Designing a minibinder against a universal stress protein

The target, a universal stress protein from Actinomycetes, has this sequence: MTIVGVDTGSRSLREADHLIHDLVDRLRLPVVACTHLIRGARPHVAVSLEFDGPWSELVDFTAGVAVGADRSGPPDLSAAAVEALAQHRVSGRAVVFPGSGGLTGGVRVGDVLARSPITRFQVIGGPDQPGPDDVLDTRDHLRPEWQAGELVLAVTPAGPGRYAPFEVPNPTPCCADHD

The starting design is a 72-residue minibinder: VDEEPEYSEEEIEELKRAMRKLLEDEYGFDPESDDDEAFEAYIREYMKNYPNPHFRRLMRALLRYLRRKRRR

Modelled complex:
């Protein structure tokens, strides 16, 4: 089992998600991959990947990489890669996880719990918890988070017996970019 | 007129924290940023991209709450 931290200096979740999908496609293995916010003077997003196979050089020398005790790349990026490695499955936003490829369209809440490591829902904007027969409209974009040893998906009510993920796909605000 | 307030203060504060986290994740902002107008603009744009009216209602409640707090 290999766990790798990688930091290419992604400035957004969108960039980090694209990096993850690119690496996953090239690894051609089942992967658990997460994003991690790196705070400090230059806030940005690093990633962590877990898979059963060797790490090869899928990123160039300009990226920070941490694998076990080995580090490479520019010092600030390799330090952030170490942090991402250390936080894997402890905190962070899961982009690829066991069962994630099959959780598309509308799915039963019970199936989410049975077919993935998601164990809990955080309901934002409603008092009730989803029942097993309720429907999650995944929008093909599930980004649960590791919290205190659990993988938790934030959701919001979306109609009677229906929920949707709180995070929407690629939510770049138009006004924030155009002001 | 009928069901007010629709959300408790605790629910709205949870929503506020969730939206601040999304903004921080997207732009790398410190969640303690004091630019309330940028935060409100982000919320409005996020609402435009959202697929259901229940979310829009929730975001409007957050916007009303933020405007109340800002006057203090």
């Amino acid at each position: 089992m290999t766990i790798v931290g990688v930091d290419t200096g992604s400035r957004s979740l969108r960039e980090a998600d694209h990096l993850i999908h690119d690496l996953v496609d090239r690894l051609r293995l089942p992967v658990v991959a997460c994003t991690h916010l790196i705070r400090g003077a230059r806030p940005h997003v690093a990633v962590s990947l877990e898979f059963d196979g060797p790490w090869s050089e899928l990123v160039d020398f300009t990226a920070g990489v941490a694998v076990g005790a080995d580090r490479s790349g520019p010092p600030d990026l390799s330090a952030a890669a170490v942090e991402a490695l250390a936080q894997h499955r402890v905190s962070g936003r899961a982009v690829v996880f066991p069962g994630s490829g099959g959780l598309t369209g509308g799915v039963r809440v019970g199936d989410v719990l049975a077919r993935s490591p998601i164990t809990r829902f955080q309901v934002i904007g409603g008092p009730d918890q989803p029942g097993p027969d309720d429907v999650l409209d995944t929008r093909d974009h599930l980004r649960p988070e590791w919290q205190a040893g659990e993988l938790v998906l934030a959701v919001t009510p979306a109609g009677p017996g229906r929920y949707a993920p709180f995070e929407v796909p690629n939510p770049t605000p138009c006004c924030a970019d155009h002001d | 007129v009928d069901e007010e307030p629709e959300y408790s203060e605790e629910e709205i504060e949870e929503l506020k924290r969730a939206m601040r986290k999304l903004l921080e994740d997207e732009y790398g902002f410190d969640p303690e940023s004091d630019d309330d107008e940028a935060f409100e603009a982000y919320i409005r744009e996020y609402m435009k991209n959202y697929p259901n009216p229940h979310f829009r209602r929730l975001m409007r409640a957050l916007l009303r709450y933020l405007r109340r707090k800002r006057r203090r």

The site combines target strand residues, including L37, I124 and E145, with loops bearing R39, R139 and the stretch from F166 to P173. The binder meets it with three helices and the loop between the second and third. All structures and binding effects described here are computed, and none is measured. Each candidate is compared with the parent sequence, the best design up to that point.

For the first candidate, D25→R, the predicted outcome is a large gain of affinity. In the binder's first helix, D25 rests against target L13 but holds a negative charge near target E145. Arginine keeps the L13 contact and turns that repulsion into a salt bridge, which probably outweighs a new like-charge approach between binder E26 and target E167. This becomes the parent sequence.

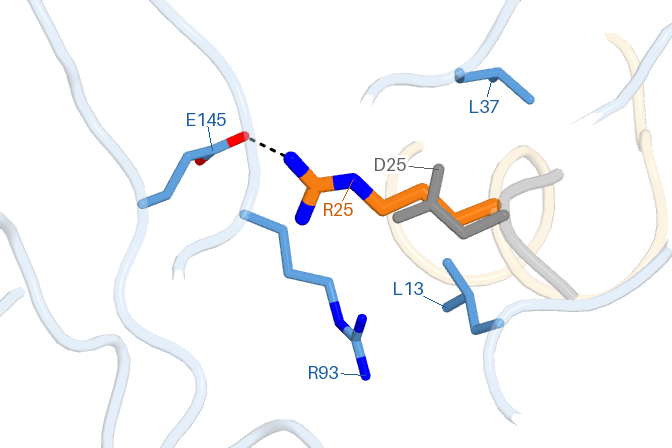
D25→R near target L13, L37, R93 and E145, with the old side chain gray, the new one orange and target residues blue. Each close-up shows one of several predicted models, with close polar atoms joined by dashes; the text goes by what most predictions agree on, which may be fewer bonds.

The predicted effect of L15→W/A18→L on binding is strongly negative. Both original first-helix residues pack against target I124 and F166. The candidate cannot be placed on the target with confidence, so crowding by the larger side chains is only a guess. The parent sequence stands.

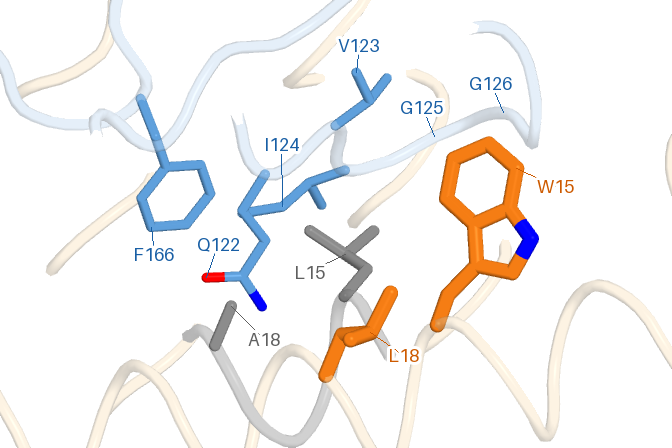
L15→W/A18→L beside target I124 and F166.

The R25→Q candidate's modelled engagement with the target weakens. Glutamine still touches target L13 but cannot form the salt bridge to E145, suggesting that the positive charge itself contributes. Arginine stays.

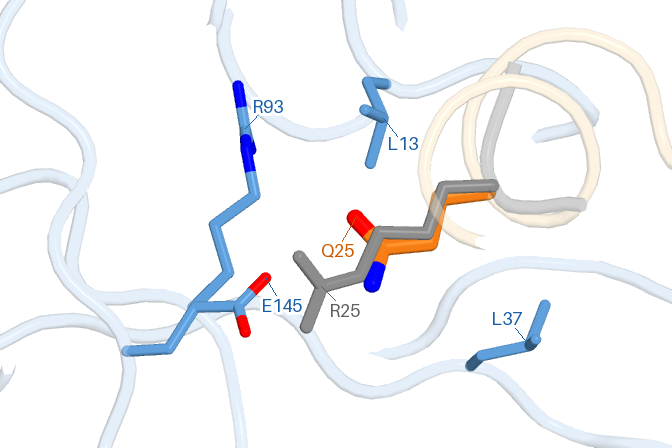
R25→Q near target L13 and E145.

Should E24→R/E26→P be made, recognition of the target is expected to deteriorate sharply. Binder position 24 still packs on target L37, but its salt bridge to R39 becomes a pairing of like charges. Proline, which tends to disrupt helices, lies against target R11 and V45 instead of L13, and binder E32 now pairs with R39. Either mutation could be responsible, and neither is kept.

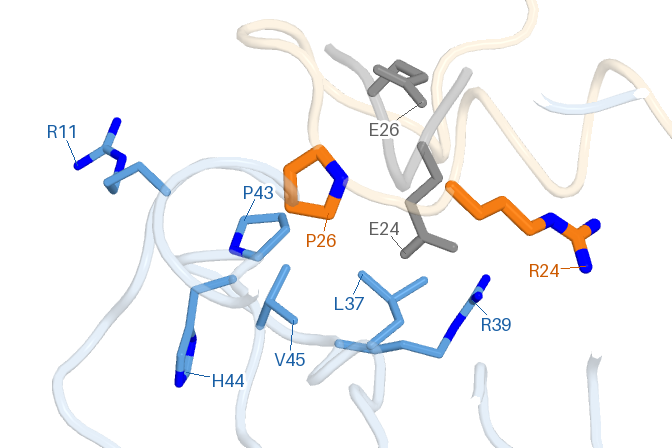
E24→R/E26→P near target R11, L37, R39 and V45, with the old binder superimposed on the new pose.

With L15→V/M19→A, the binder is predicted to bind less tightly. Valine retains target I124 but no longer reaches F166, and alanine only grazes the ring that methionine covered. Binder M59 picks up contact with F166, apparently too little to replace the lost hydrophobic packing. The pair is dropped.

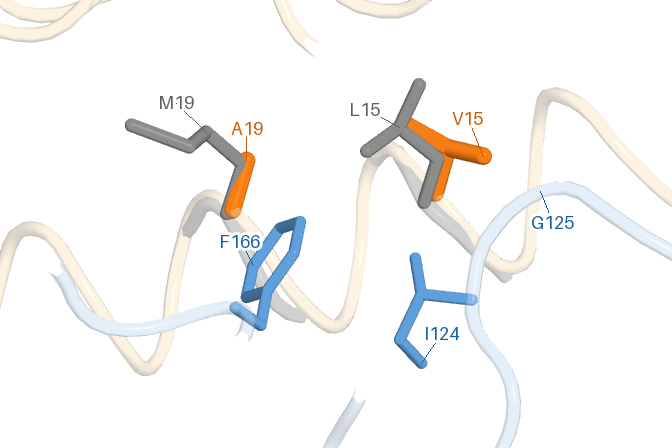
L15→V/M19→A beside target I124, G125 and F166.

For R25→Y/L58→F, the prediction is a loss of affinity. Tyrosine packs on target L37 and gives up the E145 salt bridge. In the binder's third helix, phenylalanine adds target I124 to leucine's G125 contact, while binder A18 loses I124. The missing bridge is a plausible cause, though the mutations cannot be separated. The parent sequence is retained.

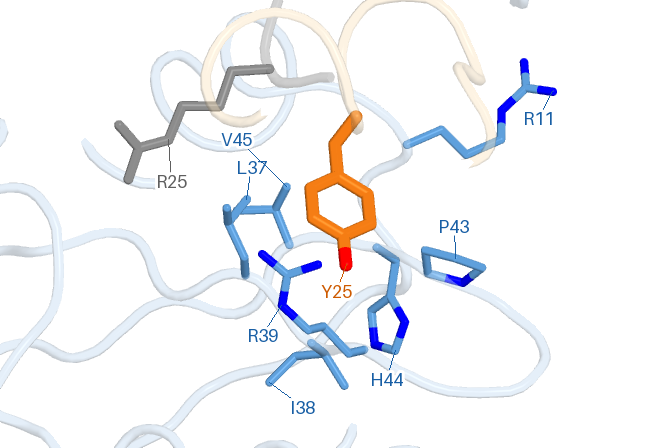
R25→Y near target L37 and R39, with the old binder superimposed on the new pose.

The computed effect of N52→D/H54→Y on binding is strongly positive. In the binder's loop, N52 hardly reaches target R139, whereas aspartate forms a salt bridge with it, and nearby binder Y50 gains a hydrogen bond to the same arginine. In the third helix, tyrosine lies on target A158 and G159 as histidine did. The new polar links offer an explanation, but the credit belongs to the pair. Both mutations join R25 in the parent sequence.

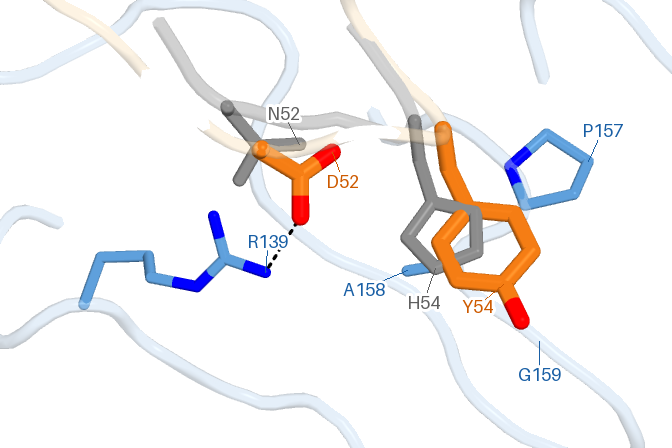
N52→D/H54→Y near target R139, A158 and G159.

The E11→H/L15→R candidate's predicted engagement with the target fades markedly. In the first helix, histidine adds target P127 to the existing G126 contact. Arginine keeps target I124 and hydrogen-bonds to the G125 backbone, but leaves F166, and binder E14 loses its hydrogen bond to target Q122. A charged group seems a poor substitute for leucine on this greasy patch. Neither mutation is carried forward.

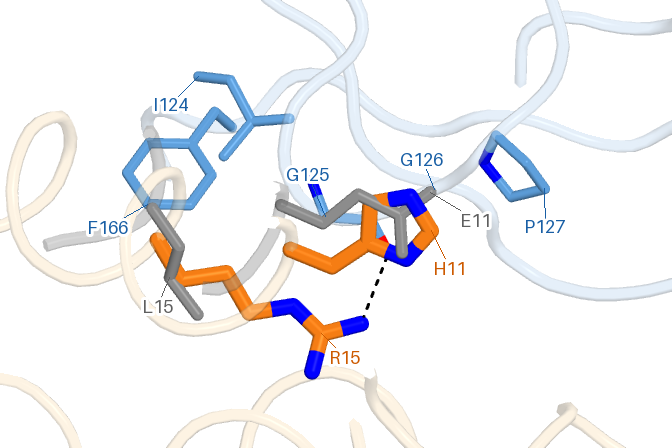
E11→H/L15→R near target I124, G125, G126, P127 and F166.

Should R25→E be made, modelled recognition will deteriorate greatly. Glutamate replaces the salt bridge with a negative charge close to both target E145 and E167. The penalty is larger than neutral glutamine's was in the earlier parent sequence, consistent with repulsion adding to the loss of attraction. R25 remains.

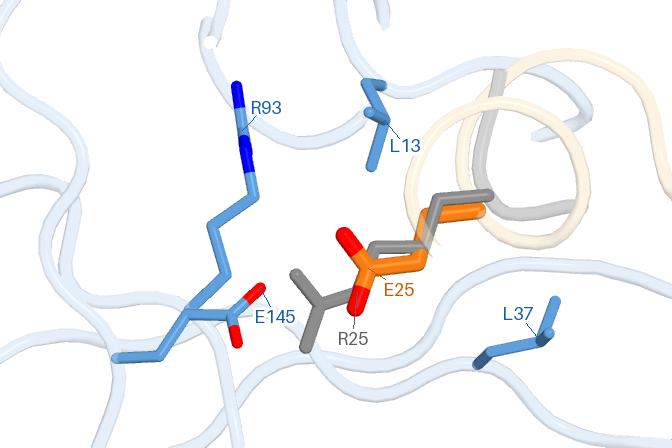
R25→E near target L13, R93 and E145.

With N49→D/F55→V, the binder is expected to bind far less tightly. The binder's loop loses the hydrogen bond from N49 to target T172, and aspartate just brushes N170. In the third helix, F55 packs against target F166 and V168, whereas the small valine only skims T156. Binder Y50 also loses its bond to target R139. Polar and hydrophobic losses may both contribute, and the candidate is set aside.

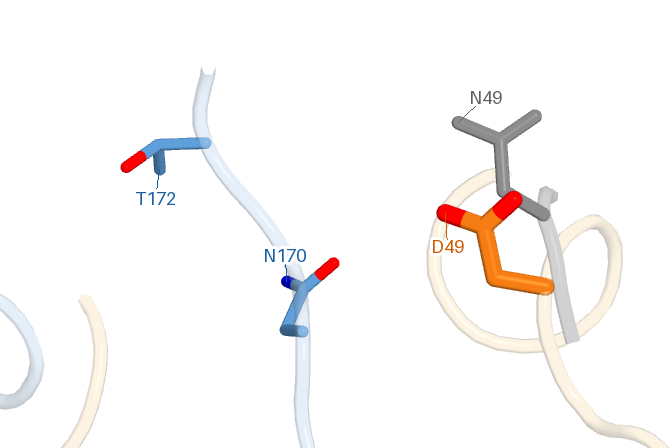
N49→D near target N170 and T172.

For Y50→R, the computed outcome is a loss of affinity. The binder's loop tyrosine packs on target V168 and P169 and hydrogen-bonds to R139. Arginine keeps only V168, probably because it lacks a ring for packing and is a poor partner for another arginine. Tyrosine stays.

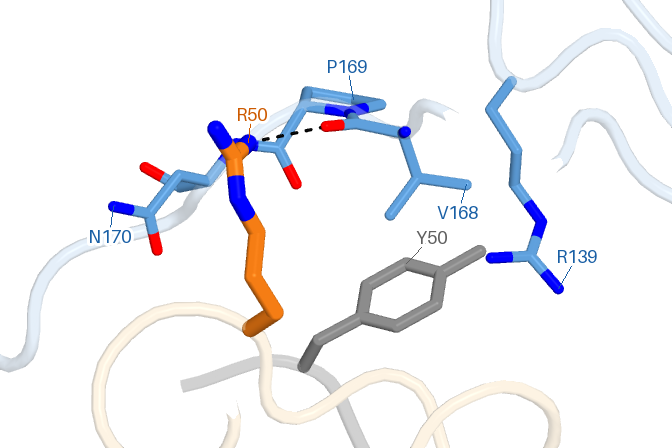
Y50→R near target R139, V168 and P169.

The predicted effect of R25→Y/Y27→E on binding is strongly negative. Position 25 again trades its salt bridge for packing, here on target L13 and L37. Binder Y27, in the first helix, lies against target T172 and P173 and hydrogen-bonds to the T172 backbone; glutamate does neither. Binder Y46 also loses its backbone bond to target V168, suggesting a wider loosening along this loop. The parent sequence is unchanged.

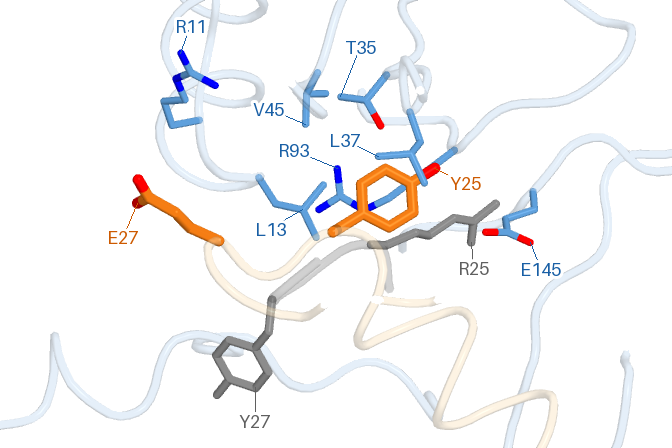
R25→Y/Y27→E near target R11, L13, L37 and E145.

The M59→L candidate's modelled engagement with the target falls steeply. This third-helix methionine only grazes target F166, and leucine makes no consistent target contact. Elsewhere, the salt bridge from binder D52 to target R139 disappears, as does the packing of binder F55 on target V168, although other contacts form. The local change hardly explains so large an effect; branched leucine may alter how the helices fit together. Methionine is kept.

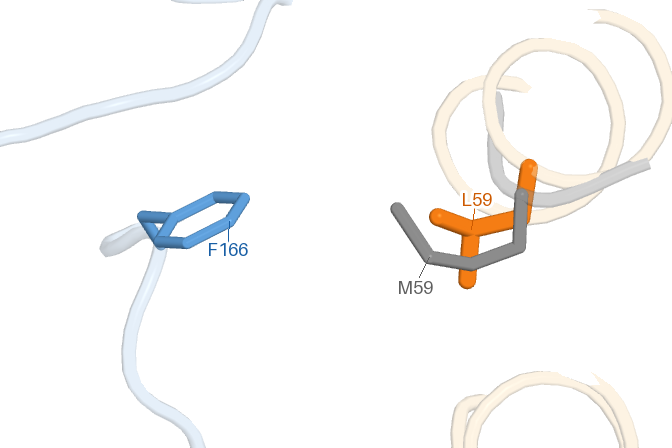
M59→L beside target F166.

Should Y27→R/Y54→F be made, recognition is predicted to deteriorate severely. Arginine abandons target T172 and scarcely meets P173. Phenylalanine, lacking tyrosine's hydroxyl, keeps target A158 but loses G159. Losing the Y27 contacts may again be costly, but this pair cannot show it independently. Both tyrosines remain.

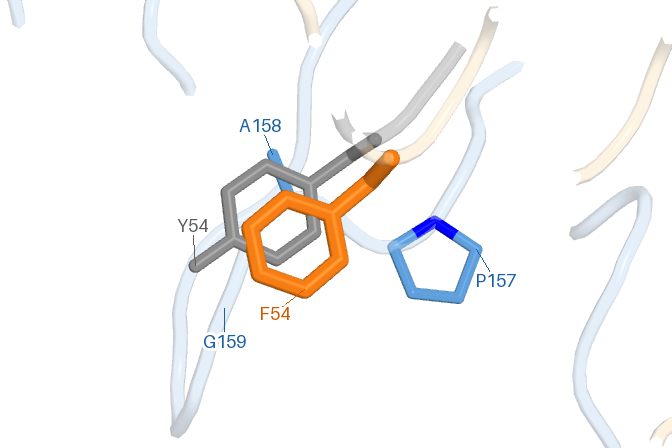
Y54→F near target P157, A158 and G159.

With F55→M, the binder appears in the model to bind much less tightly. Methionine touches target T156 and F166 but misses V168, and binder Y46 loses its hydrogen bond to the V168 backbone. Hydrophobicity alone seems insufficient here, where a broad, rigid ring can span F166 and V168. Phenylalanine is retained.

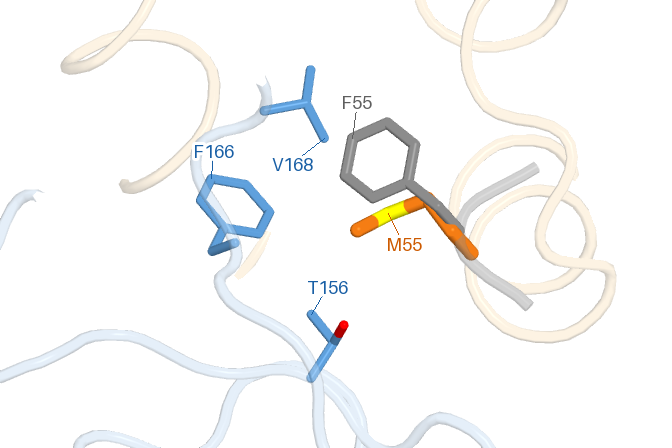
F55→M near target T156, F166 and V168.

For M19→F/Y50→R, the predicted outcome is a large loss of affinity. Phenylalanine packs on target F166, as methionine did. Arginine gains hydrogen bonds to target T156 and the backbone of P165 and F166, but loses P169 and brings its positive charge near R139. Binder F55 also leaves target V168. The new bonds apparently fail to compensate, and the candidate is not adopted.

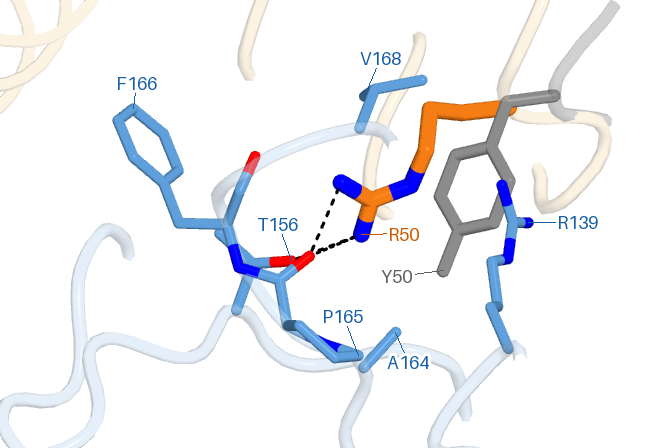
Y50→R near target R139, T156, P165, F166 and V168, with the old binder superimposed on the new pose.

The best design overall carries D25→R/N52→D/H54→Y, has a confidently modelled interface, and is predicted to bind far better than the starting design: VDEEPEYSEEEIEELKRAMRKLLEREYGFDPESDDDEAFEAYIREYMKNYPDPYFRRLMRALLRYLRRKRRR

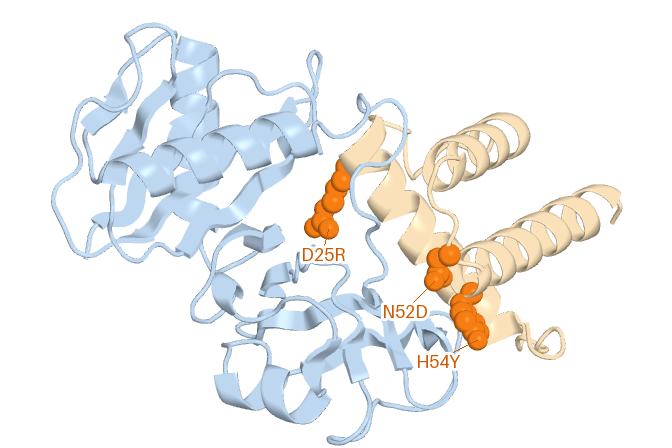
The final complex, with the target pale blue, the binder pale orange and side chains that differ from the start as orange spheres.

Against this target, the predictions favor a hydrophobic center bordered by complementary charges. Binder L15, A18, M19 and L22 cover target F166, with L15 and A18 also reaching I124, while an aromatic ring at binder position 55 spans F166 and V168. Binder tyrosines 27, 46 and 50 combine packing with hydrogen bonds along the target's V168 to P173 loop and at R139. Among the charges, the clearest preference is for arginine at binder position 25, facing target E145. Acidic residues appear to suit position 24, facing target R39, and position 52, facing R139, although both were changed only in pairs, the latter together with the introduction of Y54.

The predictions disfavor like charges opposite those three target residues, replacing Y50 with arginine, and substituting even similarly hydrophobic side chains for binder F55 or M59. Paired mutations also argue, less directly, against enlarging, shrinking or charging the first helix's hydrophobic face, placing proline in that helix, or giving up Y27.